Nanobody against a ferredoxin domain-containing protein: notes on successive designs

The surface covered by this nanobody lies toward the C-terminal end of the target, where a short helix meets several loops. It offers acidic side chains, greasy patches and exposed backbone. The target is a (2Fe-2S) ferredoxin domain-containing protein from Streptomycetaceae, a family of bacteria; ferredoxin domains of this kind hold an iron-sulfur cluster and typically carry electrons. Structures and outcomes alike were computed, not measured: each verdict rests on how a predicted interface scored, and whether any design really binds is unknown.

Residues are numbered sequentially along each chain, not by an antibody scheme.

Target sequence: MARSSRASKATRTAKGAEAAGRDGAPRCTVTVCRGCCCGTPKIPGLDHAAQLTGLRASLAGVATVRPVGCLDACDHANVIVIQPSAQGRRAGGRPVWLGLVNDPQAAQDITDWVAAGGPGLAETPEILDLYTFAPSRRIRESLAREAGDT

Starting nanobody: QVQLQESGGGLVQAGGSLRLSCAASGRSINSYNMGWFRQAPGKEREFVAAILWKKGYTKYVDSVKGRFTISRDNSKNTVYLEMNSLKPEDTAVYYCGAAVRRSTGGLDDDFYDYWGQGTQVTVSS

A model of the two together, with the target as the first chain:
Amino acid sequence: MARSSRASKATRTAKGAEAAGRDGAPRCTVTVCRGCCCGTPKIPGLDHAAQLTGLRASLAGVATVRPVGCLDACDHANVIVIQPSAQGRRAGGRPVWLGLVNDPQAAQDITDWVAAGGPGLAETPEILDLYTFAPSRRIRESLAREAGDT
Amino acid sequence: QVQLQESGGGLVQAGGSLRLSCAASGRSINSYNMGWFRQAPGKEREFVAAILWKKGYTKYVDSVKGRFTISRDNSKNTVYLEMNSLKPEDTAVYYCGAAVRRSTGGLDDDFYDYWGQGTQVTVSS
């Protein structure tokens, strides 16, 4: 029995939410909506699998990339949420919601911003203002459910 | 302070083209983010396109990509929306908006401080 496999499951179960011992999230989390409309052919002109693979590659060692289920924000699909690190949150950073992330150039701007510290620690690049929206309370609660249920 | 006036709407056959203009007066638009929104009967106003003041970055809703082009001419204090390959689904009143604030999303109509009165675009099948 591989020790790491057993330890990972036990660590998850016993300190499940606790990856907390290494968090409040020492790095930003890039949460990628996948479900309902996001990541599906309903959003044309984008290779959705390549988008996720590319974000993981460009953010390796920089941020946690986390796909989640539907965030109830299909009017803005595809949606990516940039969540602050623990340090960023202490500095007043809040999650930044990006919609219509359906072209390849946005990934580089996200990567550069997150590498500089992300919300609370670095200013949002001007170009990302074109993608930013204010989620309703229901949409924000969907993120909490997707993160909290896991 | 800034007043916006849209023009160029009208009736056009599907597959046709129109060019909308948004002429600004009272102030130069060179420091304003500019956007186009549209509202079909019974629907909420939705984002169509925006152009940032500083570097001129643009963004479009997916349903119009490749068909619509936003541009600005600061010397004429005017923003344009070139609309090609029009579809009946593009039928709406088109509004031009101007924003001085940078802090929240250009996709939301609450981001824009000033609005024109709108111009009707009707695309017949």
């Amino acid at each position: 029995m591989a020790r790491s496999s057993r330890a990972s499951k036990a660590t998850r179960t016993a300190k499940g939410a606790e990856a907390a011992g290494r968090d409040g999230a020492p790095r930003c989390t890039v949460t990628v909506c996948r479900g309902c409309c996001c990541g599906t052919p309903k959003i044309p002109g984008l290779d959705h699998a390549a988008q996720l693979t590319g974000l993981r590659a460009s953010l390796a060692g920089v941020a946690t990339v986390r796909p989640v289920g539907c965030l109830d924000a299909c009017d803005h699909a595809n949606v990516i949420v940039i969540q602050p690190s623990a340090q960023g949150r202490r500095a007043g950073g809040r999650p930044v919601w990006l919609g219509l992330v359906n072209d390849p150039q946005a990934a580089q701007d996200i990567t550069d911003w997150v590498a500089a510290g992300g919300p609370g620690l670095a200013e949002t690049p001007e170009i990302l203002d074109l993608y930013t929206f204010a989620p309703s309370r229901r949409i924000r609660e969907s993120l909490a459910r997707e993160a909290g249920d896991t | 302070q800034v007043q916006l006036q849209e023009s160029g709407g009208g009736l056009v056959q599907a597959g046709g083209s129109l060019r909308l203009s948004c002429a600004a007066s009272g102030r130069s638009i060179n420091s304003y983010n500019m956007g186009w929104f549209r509202q079909a009967p019974g629907k909420e106003r939705e984002f169509v396109a925006a152009i940032l003041w500083k570097k001129g970055y643009t963004k479009y809703v997916d349903s119009v990509k490749g068909r619509f082009t936003i541009s600005r001419d600061n010397s004429k204090n005017t923003v344009y929306l070139e609309m090609n390959s029009l579809k009946p689904e593009d039928t709406a009143v088109y509004y031009c908006g101007a924003a001085v604030r940078r802090s929240t999303g250009g996709l939301d109509d609450d981001f824009y401080d000033y609005w024109g009165q709108g111009t009707q675009v009707t695309v017949s099948s």

In the starting model, two of the nanobody's variable loops, CDR2 and CDR3, did most of the work. From CDR2, Leu52 lay against target Glu126 and Leu130, Lys54 against Glu126, and Tyr57 against Ile127, while Lys59 paired with Asp103. From CDR3, Arg102 paired with target Asp129, Leu107 sat among His76, Gly99, Leu100, Leu130 and Tyr131, and Asp108 reached Phe133 and Ala134. Two framework residues helped at the edge, Phe47 against target Leu100 and Asp62 against Asn102. This was the first incumbent. Each design below changed the incumbent of its moment, and a substitution was carried forward only if it scored higher.

1. The first design placed tyrosine in place of Lys59 in CDR2. The lysine formed a salt bridge with target Asp103, hydrogen-bonded to the backbone of Leu100, and lay along Leu100, Leu130 and Tyr131. The design scored below the incumbent, and Lys59 was kept. The predicted pose was too uncertain to say what the tyrosine touched. A likely reason is charge: tyrosine is large enough to cover greasy neighbors, but it cannot form a salt bridge with an aspartate.

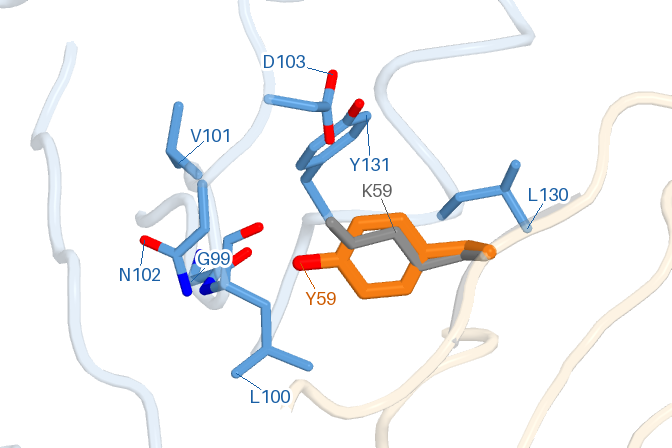
Tyrosine in place of Lys59, modelled onto the earlier pose, with the old side chain in gray, the new one in orange and target residues including Leu100, Asp103, Leu130 and Tyr131 in blue. Dashes in these pictures mark polar contacts in a single prediction; the discussion ignores those that don't recur across predictions.

2. The next substitution was asparagine in place of Asp108 in CDR3. The aspartate rested on target Phe133 and hydrogen-bonded to the backbone of Ala134. Computed binding went down, and the incumbent stood. No new contacts could be read with confidence. Asparagine is nearly the same size and still polar, so the missing negative charge is the plainest candidate for the loss.

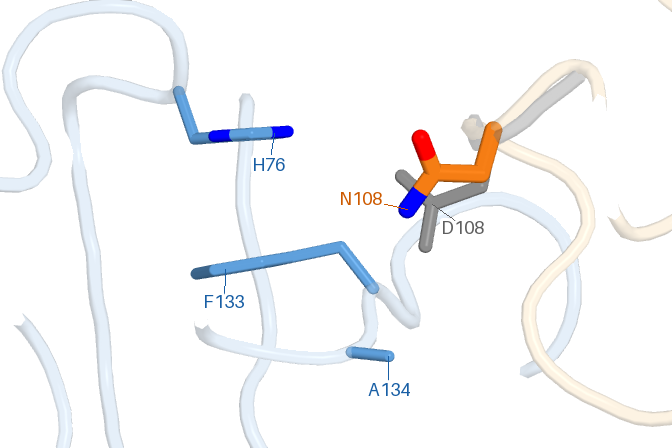
Asparagine in place of Asp108, modelled onto the earlier pose, near target His76, Phe133 and Ala134.

3. Here proline took the place of Gly105, in the middle of CDR3. The glycine made only passing contact with target Thr132 and Phe133. The substitution was predicted to destabilize the complex, and glycine stayed. The model gave no dependable view of the new contacts. Glycine is the smallest and most flexible residue and proline the most rigid, so the loop may have been unable to keep its shape.

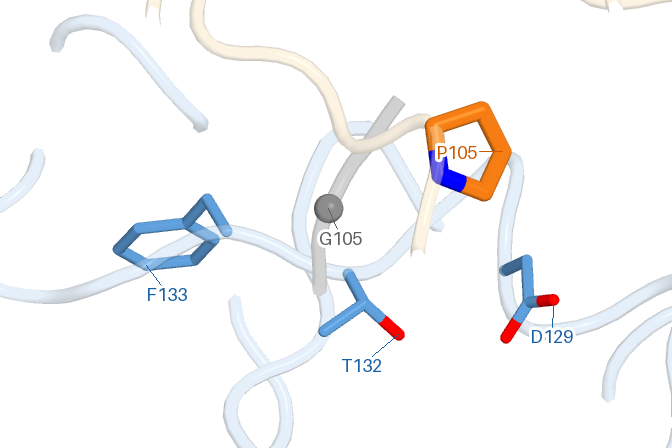
Proline in place of Gly105, modelled onto the earlier pose, near target Asp129, Thr132 and Phe133.

4. This design carried glycine in place of Trp53 in CDR2. The tryptophan did little at the interface itself, just grazing target Glu126. The score fell far below the incumbent's, and tryptophan was retained. The pose was again too unsure to interpret. So slight a contact does not explain so large a drop; perhaps the bulky ring helps hold CDR2 in shape, a role glycine cannot fill.

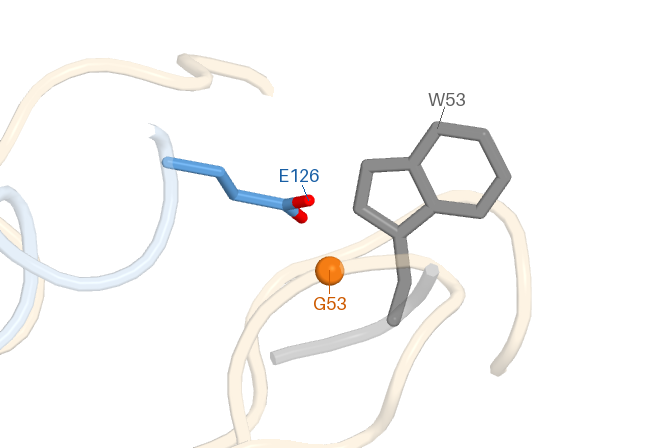
Glycine in place of Trp53, modelled onto the earlier pose, near target Glu126.

5. Arginine was placed at Gly106 in CDR3. The glycine had no side chain to offer, but its backbone shared hydrogen bonds with the backbone of target Asp129 and Thr132. The substitution was expected to hurt binding, and the incumbent was unchanged. The new contacts could not be settled. Arginine's charge might seem suited to nearby Asp129, yet its bulk probably had no room where the two backbones run so close.

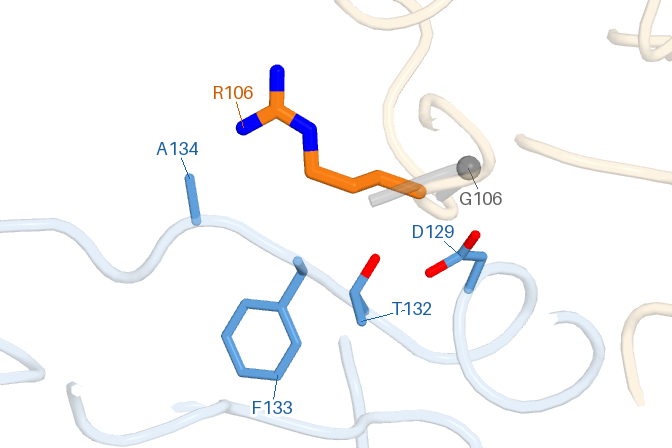
Arginine in place of Gly106, near target Asp129, Thr132, Phe133 and Ala134.

6. Proline replaced Ser103, the CDR3 residue just after Arg102. The serine had no steady contact with the target. This design scored far above the incumbent and became the new one, so Pro103 was carried forward. In its model the proline lay against target Asp129 and Thr132, and Phe111 of the binder now rested on Phe133 and Ala134. There were costs: Asp62 no longer lay against Asn102, Arg102 left Glu126, and Gly106 lost its bond with Thr132. The likely gain is a compact, rigid, nonpolar side chain where a small polar one had touched nothing.

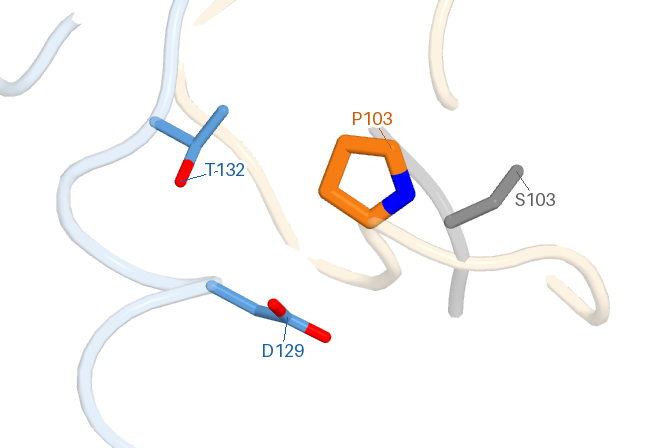
Proline in place of Ser103, near target Asp129 and Thr132.

7. With Pro103 in place, Asp108 was exchanged for serine. The aspartate still lay on target Phe133 and still hydrogen-bonded to the backbone of Ala134. Computed binding dropped by a large margin, and aspartate was kept. The model did not fix the serine's contacts. Serine, like the asparagine of design 2, lacks the negative charge, and it is shorter as well, which may leave it unable to reach the same partners.

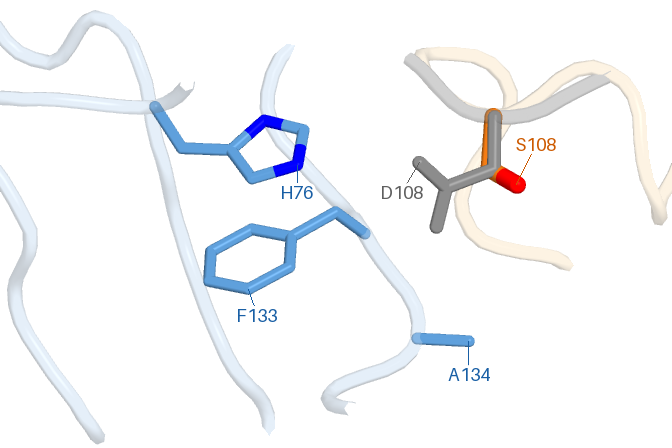
Serine in place of Asp108, modelled onto the earlier pose, near target His76, Phe133 and Ala134.

8. Arginine in place of Gly106 came up again, this time beside Pro103. In this incumbent the glycine only brushed target Asp129 and Thr132. The design was predicted to destabilize the complex badly, and glycine remained. Its new contacts were unclear. The same substitution had now scored lower in both settings, which fits the idea that this spot is too tight for a long side chain.

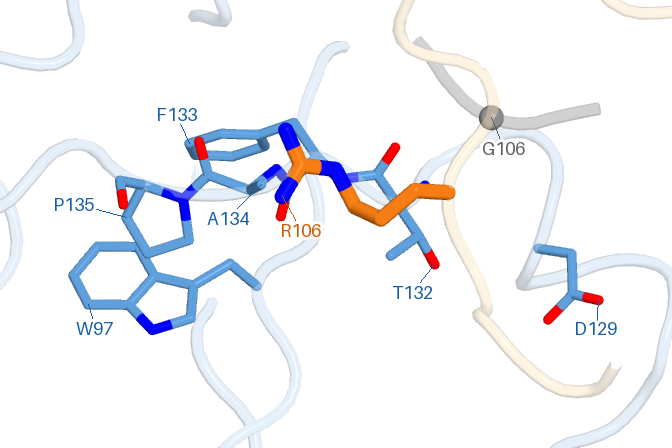
Arginine in place of Gly106, modelled onto the earlier pose, near target residues including Asp129, Thr132 and Phe133.

9. Arginine was then put in place of Pro103, which lay against target Asp129 and Thr132. The design scored below the incumbent, and the proline held its place. The arginine merely skimmed Asp129 and had no contact with Thr132, while Phe111 lost its hold on Phe133. Opposite charge alone was evidently not enough here; a long, flexible side chain appears to be a poor substitute for proline's compact surface.

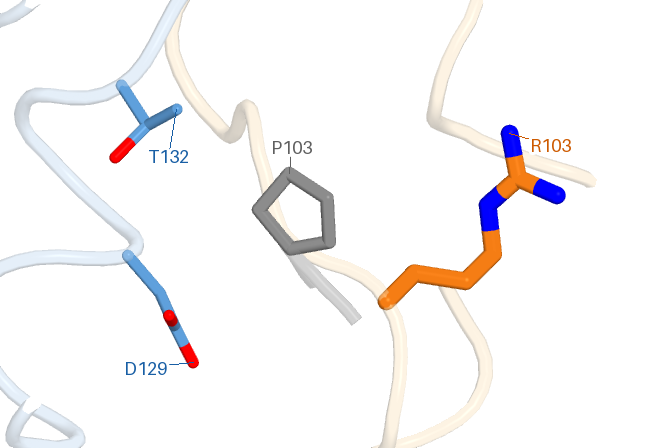
Arginine in place of Pro103, near target Asp129 and Thr132.

10. At the same position, threonine replaced Pro103, putting the same contacts with target Asp129 and Thr132 at stake. Computed binding went down sharply, and Pro103 was kept. The threonine found no lasting contact with the target, and the neighboring Leu107 lost its touch on Thr132 and Phe133. Threonine is small but polar and less rigid than proline, much like the original serine, which had also failed to engage this surface.

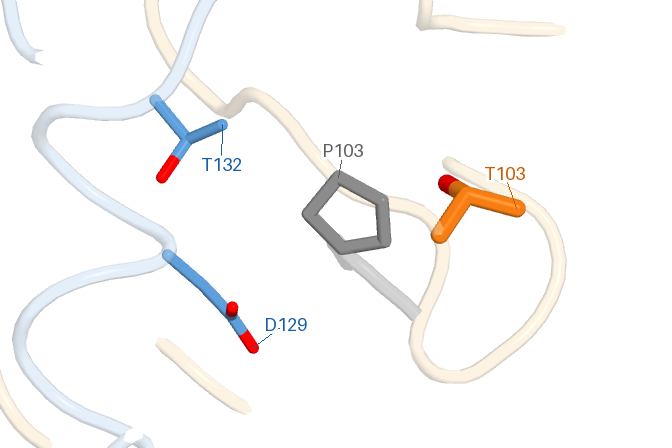
Threonine in place of Pro103, near target Asp129 and Thr132.

11. Alanine took the place of Arg102 in CDR3. In the incumbent the arginine formed salt bridges with target Glu123 and Asp129 and hydrogen-bonded to the backbone of Thr124. The substitution was expected to hurt binding severely, and the arginine stayed. No reliable contacts could be assigned to the alanine. The inference is simple: alanine has neither the charge nor the length to answer two acidic residues.

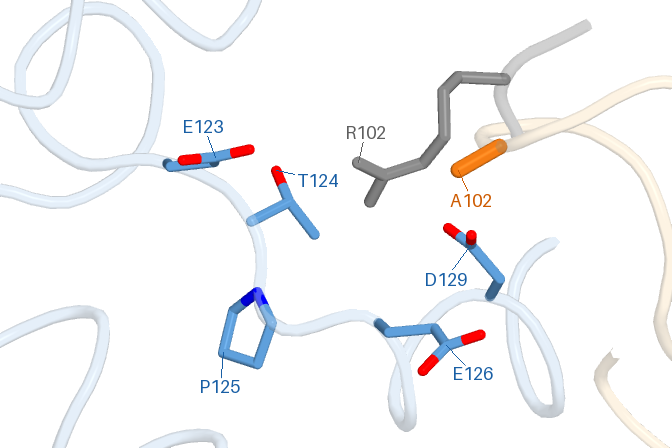
Alanine in place of Arg102, near target Glu123, Thr124, Pro125, Glu126 and Asp129.

12. Isoleucine was substituted for Gly105, which in this incumbent touched target Asp129 and Leu130 only lightly. The score came out far below the incumbent's, and glycine was retained. The position of the isoleucine was not well determined. Proline had also scored lower here, and what the two share is a side chain where glycine has none, so lack of room or lost flexibility may be the cause.

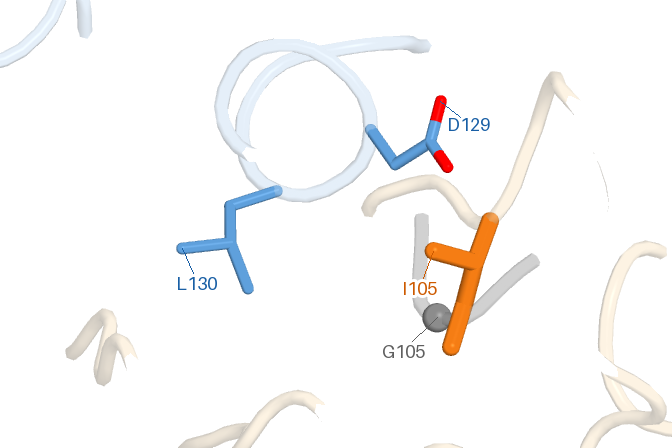
Isoleucine in place of Gly105, near target Asp129 and Leu130.

13. In CDR2, methionine was set in place of Tyr57, whose ring lay against target Ile127. The design was predicted to destabilize the complex by a wide margin, and Tyr57 was kept. The methionine's own contacts could not be made out. It is greasy enough to sit beside isoleucine, so the loss may lie in what it lacks: a flat aromatic ring and a hydroxyl.

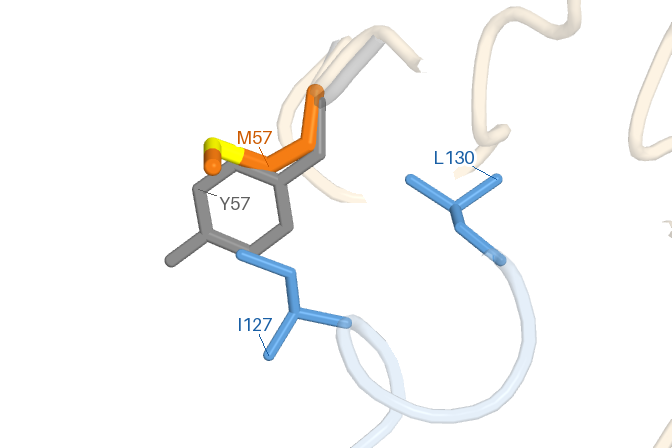
Methionine in place of Tyr57, modelled onto the earlier pose, near target Ile127 and Leu130.

14. Tyrosine replaced Phe111 near the end of CDR3. The phenylalanine lay across target Thr132, Phe133 and Ala134. Computed binding went down, and the phenylalanine remained. The tyrosine left all three residues and just met Asp129. Asp62 regained its contact with Asn102, and Gly106 its backbone bond with Thr132, but these did not make up the difference. The added hydroxyl is probably unwelcome in a largely nonpolar contact.

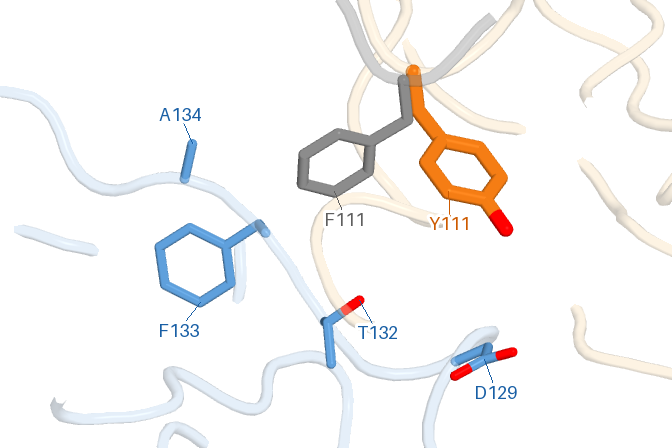
Tyrosine in place of Phe111, near target Asp129, Thr132, Phe133 and Ala134.

15. Isoleucine stood in for Leu107, the CDR3 residue with the widest greasy contact: target His76, Gly99, Leu100, Tyr131, Thr132 and Phe133, plus a backbone bond with Thr132. The design scored above the incumbent and replaced it, so Ile107 joined Pro103. The isoleucine kept Gly99, Leu100, Tyr131 and Phe133, gave up His76 and Thr132, and shifted its backbone bond to Leu130. Elsewhere, the backbone of Thr58 bonded to Gln105, and Arg102 added a bond to the backbone of Pro125. Isoleucine is as greasy as leucine but branched differently, and that shape may suit the pocket slightly differently; the new bonds nearby may matter as much.

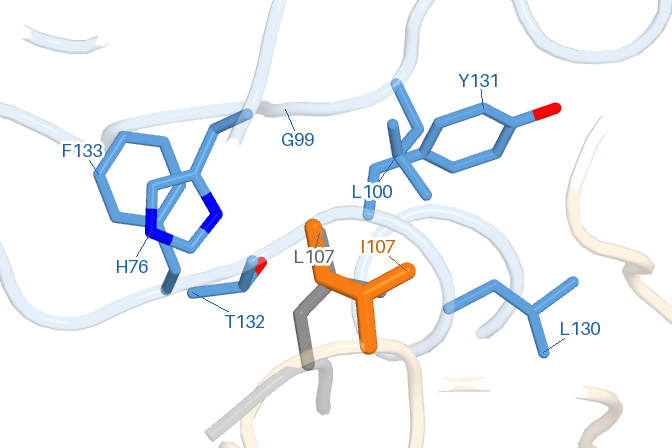
Isoleucine in place of Leu107, near target residues including Leu100, Leu130, Tyr131, Thr132 and Phe133.

16. Phenylalanine was placed at Tyr112 in CDR3, a residue with no steady contact with the target. The score fell far below that of the incumbent, and tyrosine was kept. The resulting pose was not trustworthy enough to describe. The contacts do not explain this result. The only chemical change is a lost hydroxyl, which may have mattered within the nanobody itself.

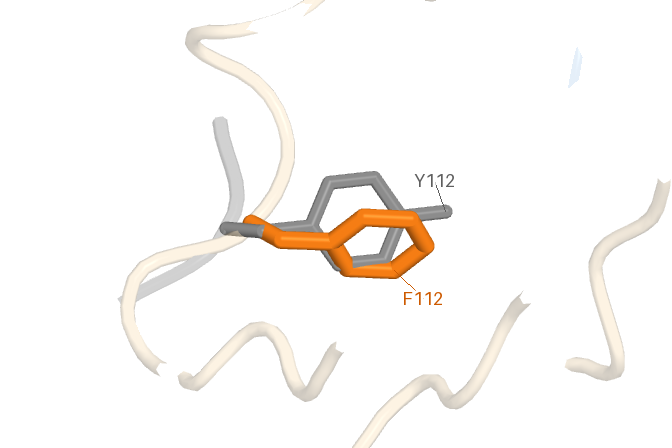
Phenylalanine in place of Tyr112, modelled onto the earlier pose, with no target residue close enough to be drawn.

17. Proline replaced Thr104, the neighbor of Pro103, where the threonine just reached target Asp129. The substitution was expected to hurt binding, and threonine stayed. The proline did rest more fully on Asp129, but Thr58 lost its bond to Gln105, and Arg102 lost its bonds to the backbone of Thr124 and Pro125. A second rigid residue here may have disturbed the loop that positions Arg102.

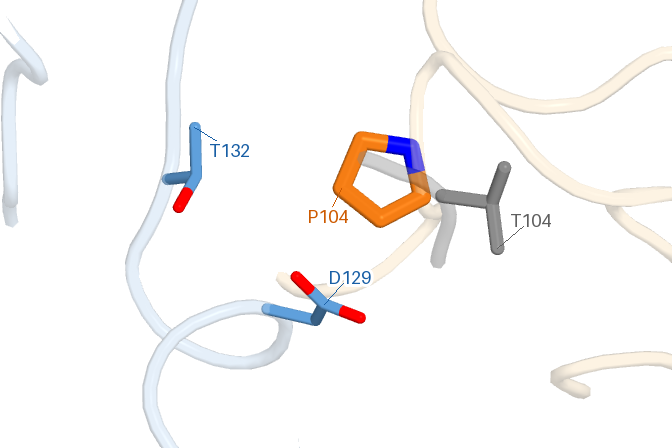
Proline in place of Thr104, near target Asp129 and Thr132.

18. Serine took the place of Gly106, which made light contact with target Asp129 and Leu130. Computed binding fell by a large margin, and glycine was kept. The serine in fact bonded with Asp129 through both its backbone and its side chain. Meanwhile Phe47 lost Leu100, Thr58 lost Gln105, and Asp62 lost its hydrogen bond to Asn102. Even a small side chain seems to cost more across the interface than its own bonds return.

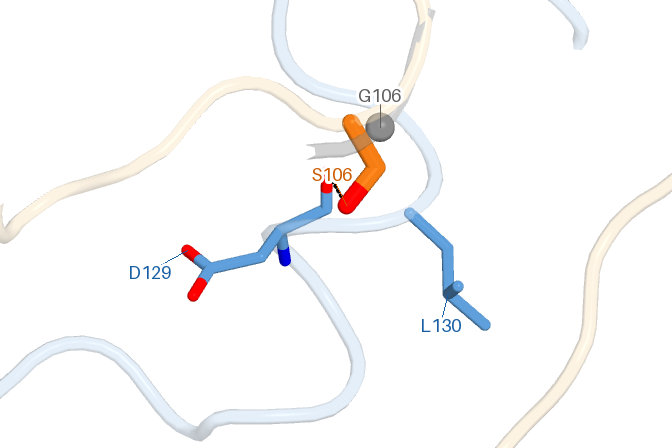
Serine in place of Gly106, with the old binder laid onto the new pose, near target Asp129 and Leu130.

The incumbent at the close was therefore the design with proline at 103 and isoleucine at 107, predicted to bind far better than the starting nanobody.

Final nanobody: QVQLQESGGGLVQAGGSLRLSCAASGRSINSYNMGWFRQAPGKEREFVAAILWKKGYTKYVDSVKGRFTISRDNSKNTVYLEMNSLKPEDTAVYYCGAAVRRPTGGIDDDFYDYWGQGTQVTVSS

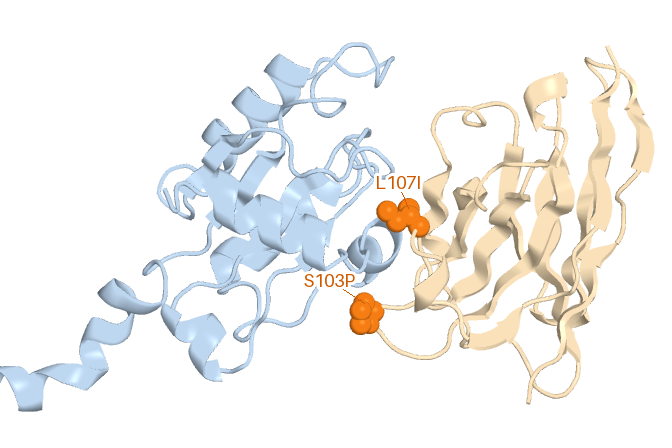
The whole final complex, with the target in pale blue, the binder in pale orange and the side chains that differ from the start as orange spheres.

What this target wants, as far as the predictions show, is a nanobody that meets its acidic groups with positive charge and its greasy patches with compact nonpolar side chains. Arginine at 102 and lysine at 59 carry the charged part, facing target Asp129 and Asp103; removing either charge was predicted to weaken binding, though only one replacement was tried at each. Lys65, which also pairs with Asp103 in the final model, was never varied.

At 103 the predictions favor proline over serine, arginine and threonine, so a rigid nonpolar residue appears to suit the surface by Asp129 and Thr132 better than a polar or charged one. That preference did not extend to 104 or 105, where proline scored lower. At 107 a branched greasy residue is wanted, with isoleucine ahead of leucine. At 111 phenylalanine is favored over tyrosine against Thr132, Phe133 and Ala134, and at 57 tyrosine over methionine against Ile127.

Position 108 calls for aspartate, since both uncharged polar replacements scored lower. Positions 105 and 106 are best left as glycine: every side chain placed there lowered the score, even the serine that made bonds of its own. Trp53 and Tyr112 also appear worth keeping, although their contacts with the target do not show why. Leu52, Lys54, Asp62 and Phe47 touch the target in the final model but were not changed, so their value is inferred from contacts alone.

The broader lesson is that a new local contact did not guarantee a better prediction. At 104 and 106, substitutions gained contact with Asp129 while bonds were lost elsewhere, and both scored lower. The predictions favor changes that fill a gap in CDR3 while leaving its glycines, and the reach of Arg102, undisturbed.